# Substitutions in an antibody Fv against FdhD

The target is the formate dehydrogenase accessory sulfurtransferase FdhD from Vibrionaceae, possibly a single domain of it.

Target sequence: TFKLIGFINQHQLSGGAVLVTSRASFEMVQKVASAGVEILFAISSATKMAVDLAERLNVTLVGHCRHGRADAYSHSERIVGML

Starting Fv, numbered sequentially along each chain: VH: EVQLVESGGGLIQPGGSLRLSCVVSGFTSKYASYSWIRQAPGKGLEWVSVIQHDGSTYYADSVKGRFTISRDSSQNTLYLQMNSLRAEDTAVYYCARGYADDHAWGQGTLVTVSS VL: DIQMTQSPSPLSASVGDRVTITCQASQDVDDDLNWYQQKPGKAPKLLIHDATNLQAGVPSRFSGSGSGTDFTFTISSLQPEDIATYYCQQNDEYPYTFGGGTKVEIK

Predicted structure:
């Protein structure tokens, strides 16, 4: 969890990043992509539908962001240097 | 919709080697992870190994140094190379795929290690 | 390695009974806890992921609860087709260890 905050602060994003405290859903990915957000972090899991959409919409989706864990589900190139 | 089919099991003497295959068909994703789980006859489930989408691999202590998980993404095939086999490796070996909240298992292939 | 302790094992109950299986982790695993059902001769089937979330197609009589170290799996009204062995598994950190299993029988 504390790694996630440092993680976000170190990355220079043109569209920004969002953290959600729930599962990453299809609707959440739609909303963040529409807002021009490049990275979506979820503390819990992501649905298959959300991961598929994030891939199509060029959104980096990372789940299980806690206890120093982070599981990349799409476009992981945006976070390679941050992991 | 996704299917996983294991093969390569059989009878082998202690100290021998086998390579298991798991062919994945249907939906594929470069972000899926793949695992081997085994179950000795009459016993519970034991996690054996995983290969993550980035190629990272992890192993149970009981198999570390003897087993190698690998993947051929061009053929959607997962492998488990098993060397220096022991009687306690006798089990049905299942492959499994994790993809976000979607999990799928194969039906297993039997490995018997006996003199 | 994280040790997963299941109880009871085994368990006998009548059709219609509420069945409760517990799983205790040797350390905090957050909600990274799965429940599997395995019938004889078959591959395990994932019923519940992340402690509480039912997989698609799983009857609503199955439920899971808990977080951290103490988890509960419940069948609200046992049916004959629920005869199986049930396993918990943590997937918080490798190796993703399983509990010892609980065989559920109809008496």
């Amino acid at each position: 969890t504390f790694k996630l905050i440092g993680f976000i602060n170190q990355h220079q994003l043109s569209g920004g990043a969002v953290l959600v405290t729930s599962r990453a859903s299809f609707e959440m990915v739609q909303k963040v992509a529409s807002a021009g957000v490049e990275i979506l972090f979820a503390i819990s899991s992501a649905t298959k539908m959300a991961v598929d959409l994030a891939e199509r919409l060029n959104v980096t989706l990372v789940g299980h962001c806690r206890h120093g864990r982070a599981d990349a589900y799409s476009h992981s190139e945006r976070i390679v240097g941050m992991l | 919709e996704v299917q996983l089919v294991e093969s390569g099991g059989g009878l082998i003497q202690p100290g021998g080697s086998l390579r298991l295959s798991c062919v994945v068909s249907g939906f594929t994703s470069k972000y899926a992870s793949y695992s081997w789980i085994r179950q000795a006859p009459g016993k519970g489930l034991e996690w054996v190994s995983v290969i993550q989408h980035d190629g990272s691999t992890y192993y149970a202590d009981s198999v570390k140094g003897r087993f190698t998980i690998s993947r051929d993404s061009s053929q959607n095939t997962l492998y488990l190379q098993m060397n220096s086999l022991r009687a306690e490796d006798t089990a049905v070996y299942y492959c499994a795929r994790g993809y976000a909240d979607d999990h799928a298992w194969g039906q297993g292939t039997l490995v018997t290690v006996s003199s | 390695d994280i040790q997963m302790t299941q109880s009871p094992s085994p368990l006998s109950a009548s059709v219609g009974d509420r069945v409760t299986i517990t799983c205790q982790a040797s350390q905090d695993v957050d909600d990274d806890l799965n429940w599997y059902q395995q019938k004889p001769g078959k591959a395990p089937k994932l019923l519940i992921h992340d402690a509480t979330n039912l997989q698609a197609g799983v009857p609503s009589r199955f439920s899971g609860s808990g977080s951290g170290t103490d988890f509960t799996f419940t069948i609200s009204s046992l049916q004959p087709e629920d005869i199986a062995t049930y396993y918990c598994q943590q997937n918080d950190e490798y190796p993703y260890t399983f509990g010892g299993g609980t065989k559920v029988e109809i008496k």

Nothing here is measured in a laboratory: the structures are computed, and each effect is judged from the predicted interface.

1. VL Asp30→Thr/Asp92→Pro removes acidic side chains from CDR-L1 and CDR-L3. Neither has assignable contacts, because the starting design has no reliable pose. The pair is predicted to be harmless but brings no gain. The variant's placement is just as uncertain, and the starting sequence remains the working design.

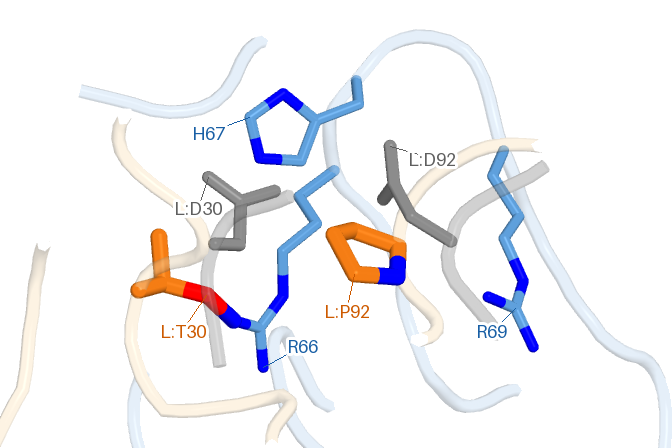
VL Asp30→Thr/Asp92→Pro with target Arg66, His67 and Arg69, showing old side chains in gray, new ones in orange and target residues in blue. In every panel, a dashed line is a polar contact in that particular model; a bond that most other predictions lack is treated as absent in the text.

2. VL Asn53→Tyr changes a CDR-L2 residue whose contacts are likewise unknown. This variant is expected to be a stronger binder and becomes the working design. Tyr53 lies against target Arg23, in a loop, and hydrogen-bonds to its backbone. A ring that covers the arginine while presenting a hydroxyl probably helps fix the Fv in place.

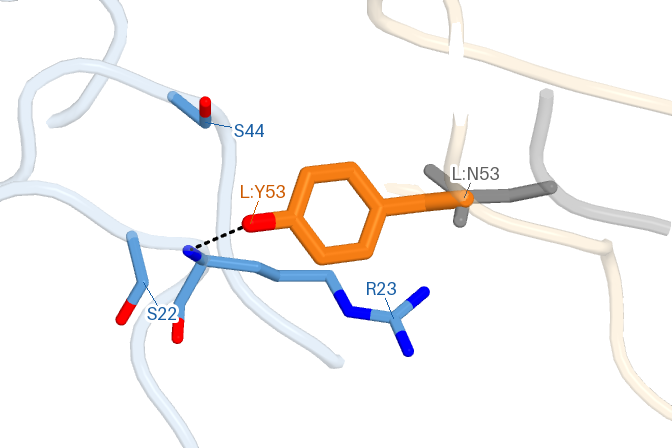
VL Asn53→Tyr with target Ser22, Arg23 and Ser44.

3. VH Ala100→Met lengthens a CDR-H3 side chain that rests on target Ala46 and Tyr73. The substitution is predicted to be very harmful and is dropped. No dependable pose survives, which suggests that the space holding a methyl group is too shallow for methionine.

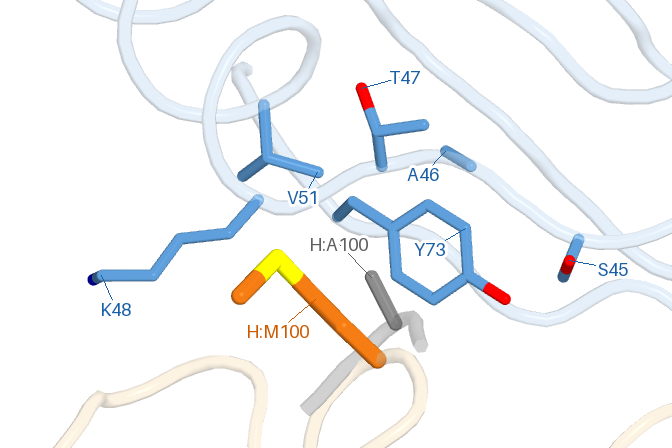
VH Ala100→Met with target Ala46, Val51, Tyr73 and neighbors.

4. VL Tyr53→Gln/Asp92→Glu/Tyr96→Asp replaces the ring on target Arg23 and two CDR-L3 residues that only graze target Arg69. A much weaker binder is expected, so the working design stands. The model cannot place this variant with confidence. Losing Tyr53 is the likeliest cause, though the CDR-L3 changes may contribute.

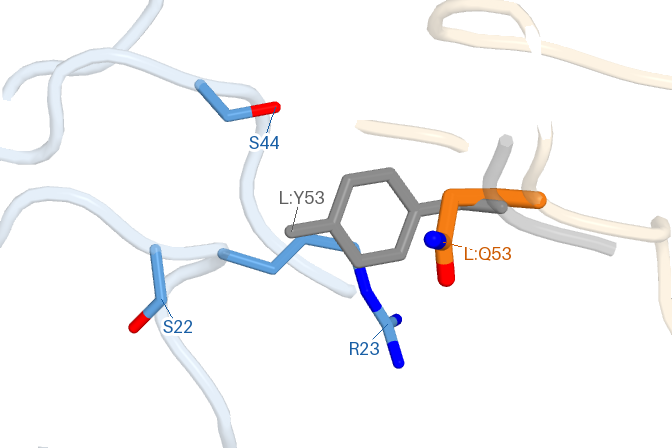
VL Tyr53→Gln with target Ser22, Arg23 and Ser44.

5. VH Tyr31→Gly/Ala100→Ser comes with VL Tyr96→Gly. Tyr31, in CDR-H1, lies along target Ala72, Tyr73, Ser74 and Ser76 and hydrogen-bonds to the backbone of His75 and Ser76. Ala100 rests on target Ala46 and Tyr73, and Tyr96 brushes target Arg69. The combination is predicted to be harmless, with no gain, and is not kept. The pose shifts: Gly31 only skims target Val51 and Tyr73, Gly96 has no lasting contact, and Ser100 hydrogen-bonds to the backbone of target Ala46. VH Asp101 loses its bonds to target Arg23, Ser45 and Ala46, while VH Ser29 and Gln52 bond to target Asp52 and Asp71, respectively. These new contacts may offset the losses.

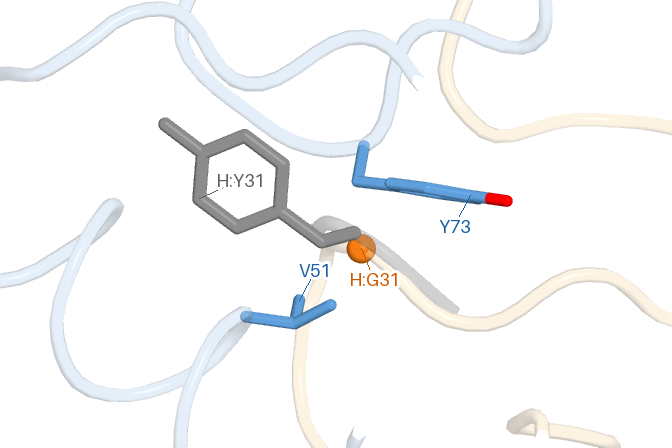
VH Tyr31→Gly with target Val51 and Tyr73, the old binder superposed on the new pose.

6. VL Asp30→Trp replaces a residue that leans on target Arg66 and hydrogen-bonds to His67. Predicted binding is about unchanged, and Asp30 stays. The indole covers both loop residues without the hydrogen bond. Elsewhere, VH Tyr99 gains contacts with target Lys48 and Asp52, while VH Ala100 leaves target Ala46 and Tyr73. The site seems to accept either polar contact or aromatic packing.

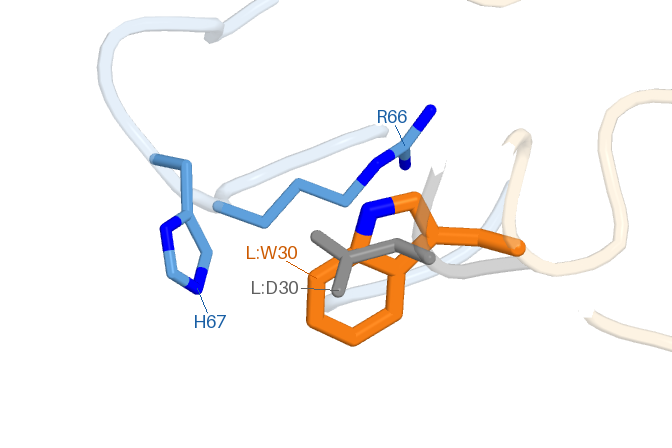
VL Asp30→Trp with target Arg66 and His67.

7. VH Phe27→Tyr adds a hydroxyl to a CDR-H1 ring that scarcely reaches target Asp52. The change is predicted to be harmless, without benefit, and is left behind. Tyrosine makes the same glancing contact, so its hydroxyl apparently finds no useful partner.

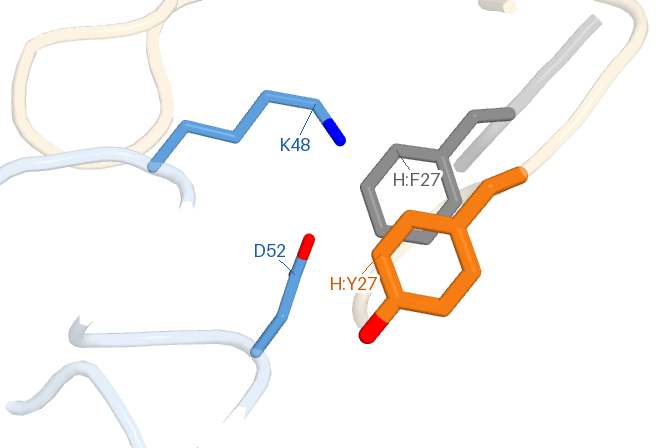
VH Phe27→Tyr with target Lys48 and Asp52.

8. VH Lys30→Arg, at a CDR-H1 position with no persistent contact, accompanies VL Tyr53→Asn, which takes the ring off target Arg23. This variant is expected to be a weaker binder and is discarded. Its pose is uncertain, as it was earlier with Asn53, which points to the reversion more than to the conservative VH change.

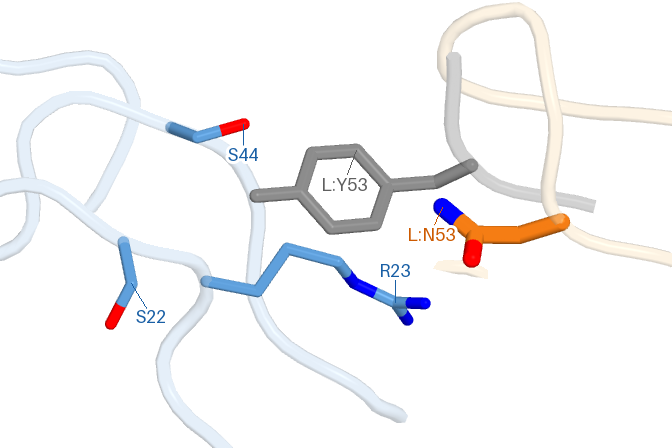
VL Tyr53→Asn with target Ser22, Arg23 and Ser44.

9. VH Lys30→Arg now comes with VL Asp32→Tyr. Lys30 has no regular partner, whereas Asp32, in CDR-L1, forms salt bridges with target Arg66 and Arg69. The pair is predicted to be helpful, and both enter the working design. Tyr32 packs against target His64 and Arg66 and hydrogen-bonds to the backbone of Ile43. VL Asp50 trades a salt bridge with target Arg66 for a bond to the Ser45 backbone, and VL Asp92 engages target His67. Arg30 merely brushes target Ser76, so the tyrosine is the more plausible contributor, although it is not tested alone. Packing between these loops may be worth more than charge pairing.

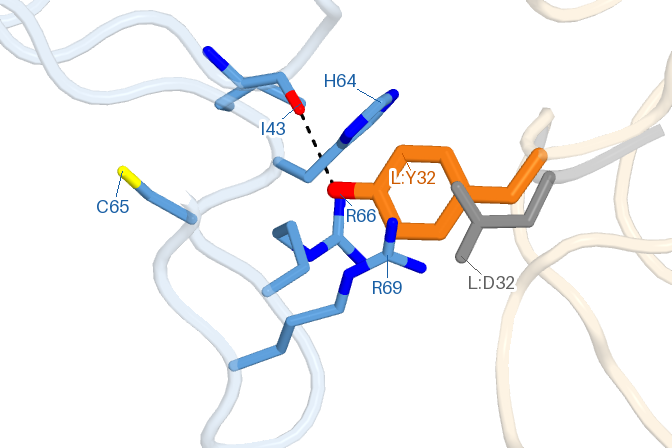
VL Asp32→Tyr with target Ile43, His64, Cys65, Arg66 and Arg69.

10. VH Asp101→Leu is combined with VL Asp50→Pro/Leu54→Tyr. Asp101, in CDR-H3, forms a salt bridge with target Arg23, packs against Ala46 and Thr47, and hydrogen-bonds with Ser45 and the backbone of Ala46 and Lys48. In CDR-L2, Asp50 contacts target Ser44 and bonds to His64 and the Ser45 backbone, while Leu54 grazes target Arg23. The set is predicted to be very harmful and is rejected. No reliable pose remains. Neither leucine nor proline has a side chain that accepts hydrogen bonds, so the polar network probably fails, but no single substitution can be blamed.

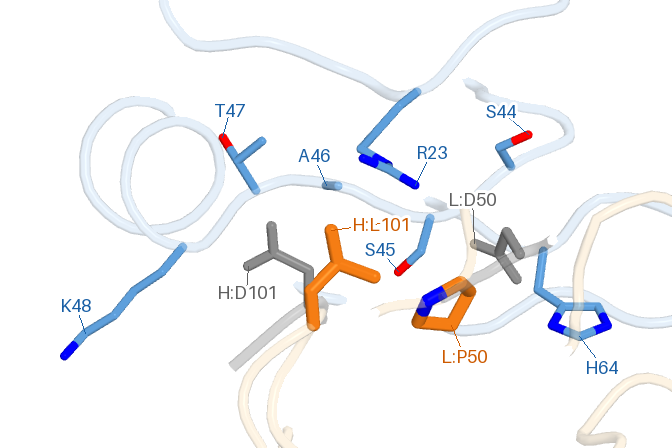
VH Asp101→Leu and VL Asp50→Pro with target Arg23, Ser44 through Lys48, and His64.

11. VL Asp28→Tyr alters a CDR-L1 residue in marginal contact with target His67. The variant is expected to bind about as well and is not adopted. Tyr28 finds no steady partner. VL Asp92 lets go of target His67 and VL Tyr96 loses a hydrogen bond to target Arg69, suggesting that these contacts contribute little.

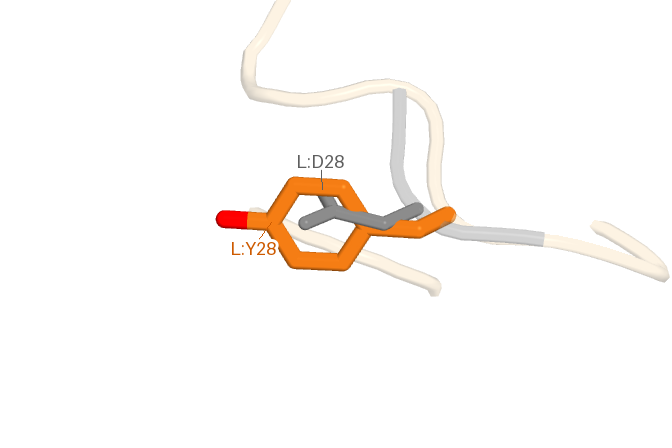
VL Asp28→Tyr, with no target residue near enough to draw.

12. VL Tyr53→Ala trims away the ring that covers target Arg23 and bonds to its backbone. The result is expected to be a far weaker binder, and Tyr53 stays. Alanine still touches Arg23 but cannot make the hydrogen bond. VH Asp101 also loses contacts with target Ser45 and Ala46, and new contacts elsewhere evidently fail to compensate. This isolated change supports Tyr53 as an anchor, without separating the roles of ring and hydroxyl.

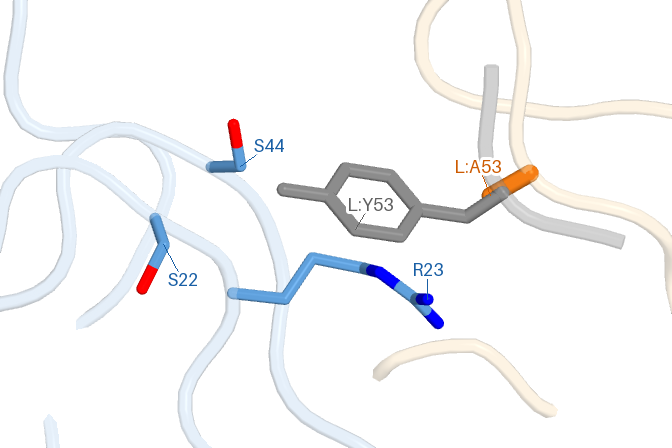
VL Tyr53→Ala with target Ser22, Arg23 and Ser44.

13. VH Asp102→Gly removes a CDR-H3 side chain lying against Lys48 in a target helix. It is predicted to be very harmful and is not carried forward. Gly102 makes no sustained contact. VH Asp101 loses its bond to the target Lys48 backbone, and VL Tyr32 its bond to target Ile43, although other polar contacts appear. The lost packing alone hardly explains so large an effect; glycine may also loosen the loop that positions Asp101.

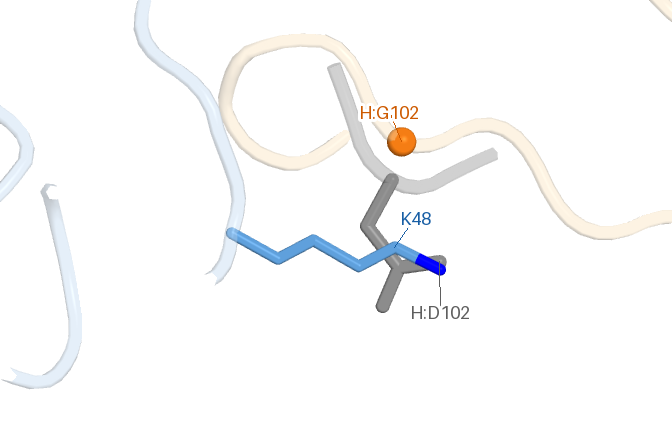
VH Asp102→Gly with target Lys48.

14. VH Ala100→Gly is paired with VL Asp31→Gln. Ala100 sits on target Ala46 and Tyr73, and Asp31, in CDR-L1, hydrogen-bonds to target Ser44. Together they are predicted to be helpful and join the working design. Gln31 keeps the Ser44 bond, and Gly100 only lightly touches target Ala46, Val51 and Tyr73. VH Tyr99 gains packing against target Lys48 and Asp52 and a hydrogen bond to Asp52, while VH Tyr31 leaves target Ala72. Removing the methyl may let CDR-H3 settle against the helix, consistent with the methionine result, but the credit cannot be divided.

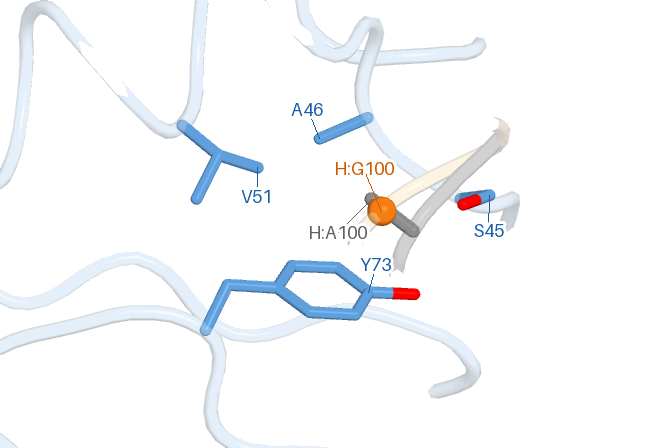
VH Ala100→Gly with target Ser45, Ala46, Val51 and Tyr73.

15. VH Tyr99→Glu comes with VL Tyr53→Trp. Tyr99 spans target Lys48, Val51 and Asp52 and hydrogen-bonds to Asp52, while Tyr53 holds target Arg23 and its backbone. A much weaker binder is expected, and both tyrosines stay. The pose becomes unreliable. Glutamate would put a negative charge beside Asp52, and tryptophan is bulkier and lacks the hydroxyl, so either could be responsible.

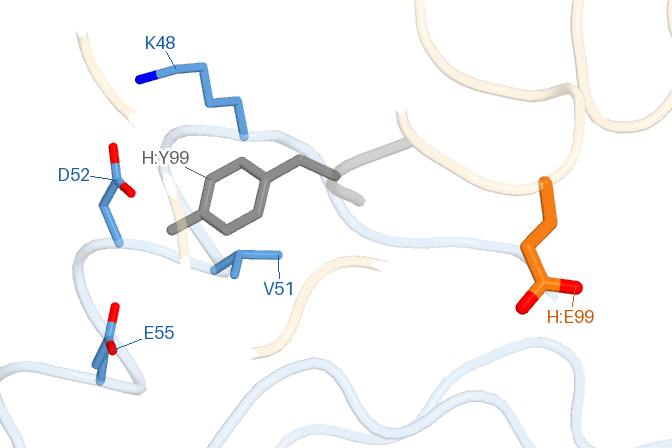
VH Tyr99→Glu with target Lys48, Val51, Asp52 and Glu55, the variant superposed on the earlier pose.

16. VH Ser33→Asp/Gln52→Lys is joined by VL His49→Tyr. The VH residues, in CDR-H1 and CDR-H2, have no stable target contacts, while framework residue His49 packs against and hydrogen-bonds to target Arg23. This variant is expected to be a stronger binder and becomes the working design. Tyr49 keeps both interactions and also reaches target Ser45. Asp33 still has no partner, Lys52 just grazes target Asp71, and VH Asp101 loses its salt bridge with target Arg23. Broader packing by Tyr49 is a reasonable explanation, though the VH changes may share in the gain.

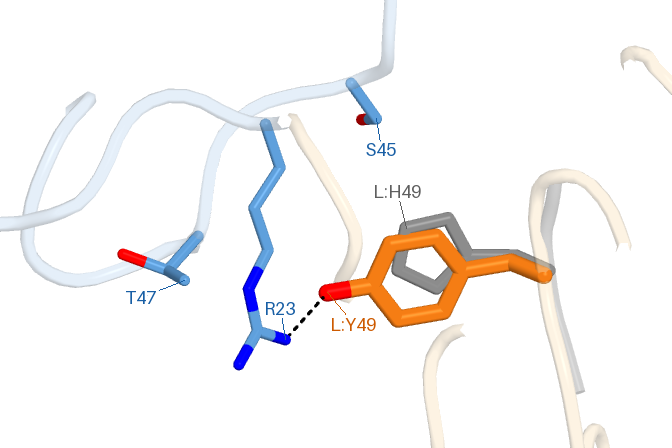
VL His49→Tyr with target Arg23, Ser45 and Thr47.

This variant is the best overall, with a confidently modelled interface and far better predicted binding than the start. It carries VH Lys30→Arg/Ser33→Asp/Gln52→Lys/Ala100→Gly and VL Asp31→Gln/Asp32→Tyr/His49→Tyr/Asn53→Tyr.

Final Fv: VH: EVQLVESGGGLIQPGGSLRLSCVVSGFTSRYADYSWIRQAPGKGLEWVSVIKHDGSTYYADSVKGRFTISRDSSQNTLYLQMNSLRAEDTAVYYCARGYGDDHAWGQGTLVTVSS VL: DIQMTQSPSPLSASVGDRVTITCQASQDVDQYLNWYQQKPGKAPKLLIYDATYLQAGVPSRFSGSGSGTDFTFTISSLQPEDIATYYCQQNDEYPYTFGGGTKVEIK

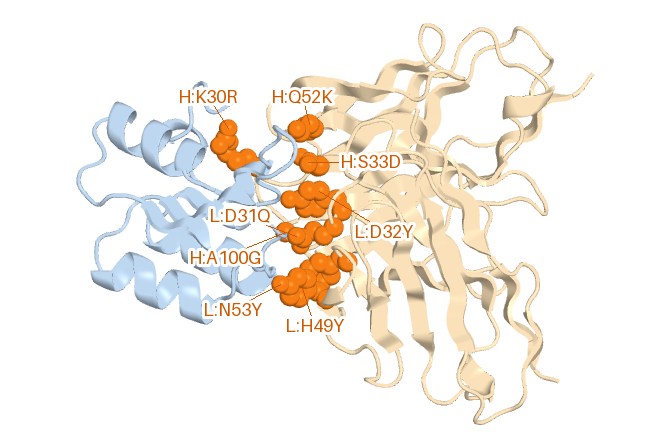
The final complex, with the target in pale blue, the binder in pale orange and side chains that differ from the start as orange spheres.

Against this target, the predictions favor tyrosines that pack and hydrogen-bond at once. The best supported is VL Tyr53 on target Arg23, with VL Tyr49 on the same arginine. VL Tyr32 lies against target His64 and Arg66, and VH Tyr99 against the target helix at Lys48, Val51 and Asp52. VH Tyr31 covers target Tyr73 to Ser76, though a shifted pose does without it.

Along target Ser44 to Lys48, the predictions favor polar partners: VH Asp101 and VL Asp50 bonding to the backbone, VL Gln31 at Ser44 and VH Asp102 against Lys48. VH position 100 appears to need a small residue, whereas VH 27 and VL 28 and 30 accept aromatic substitutions without gain. The changes to avoid are replacing VL Tyr53, adding bulk at VH 100 and putting glycine at VH 102. Nonpolar residues at VH 101 or VL 50 and an acid at VH 99 also look unfavorable, on evidence from combined substitutions only.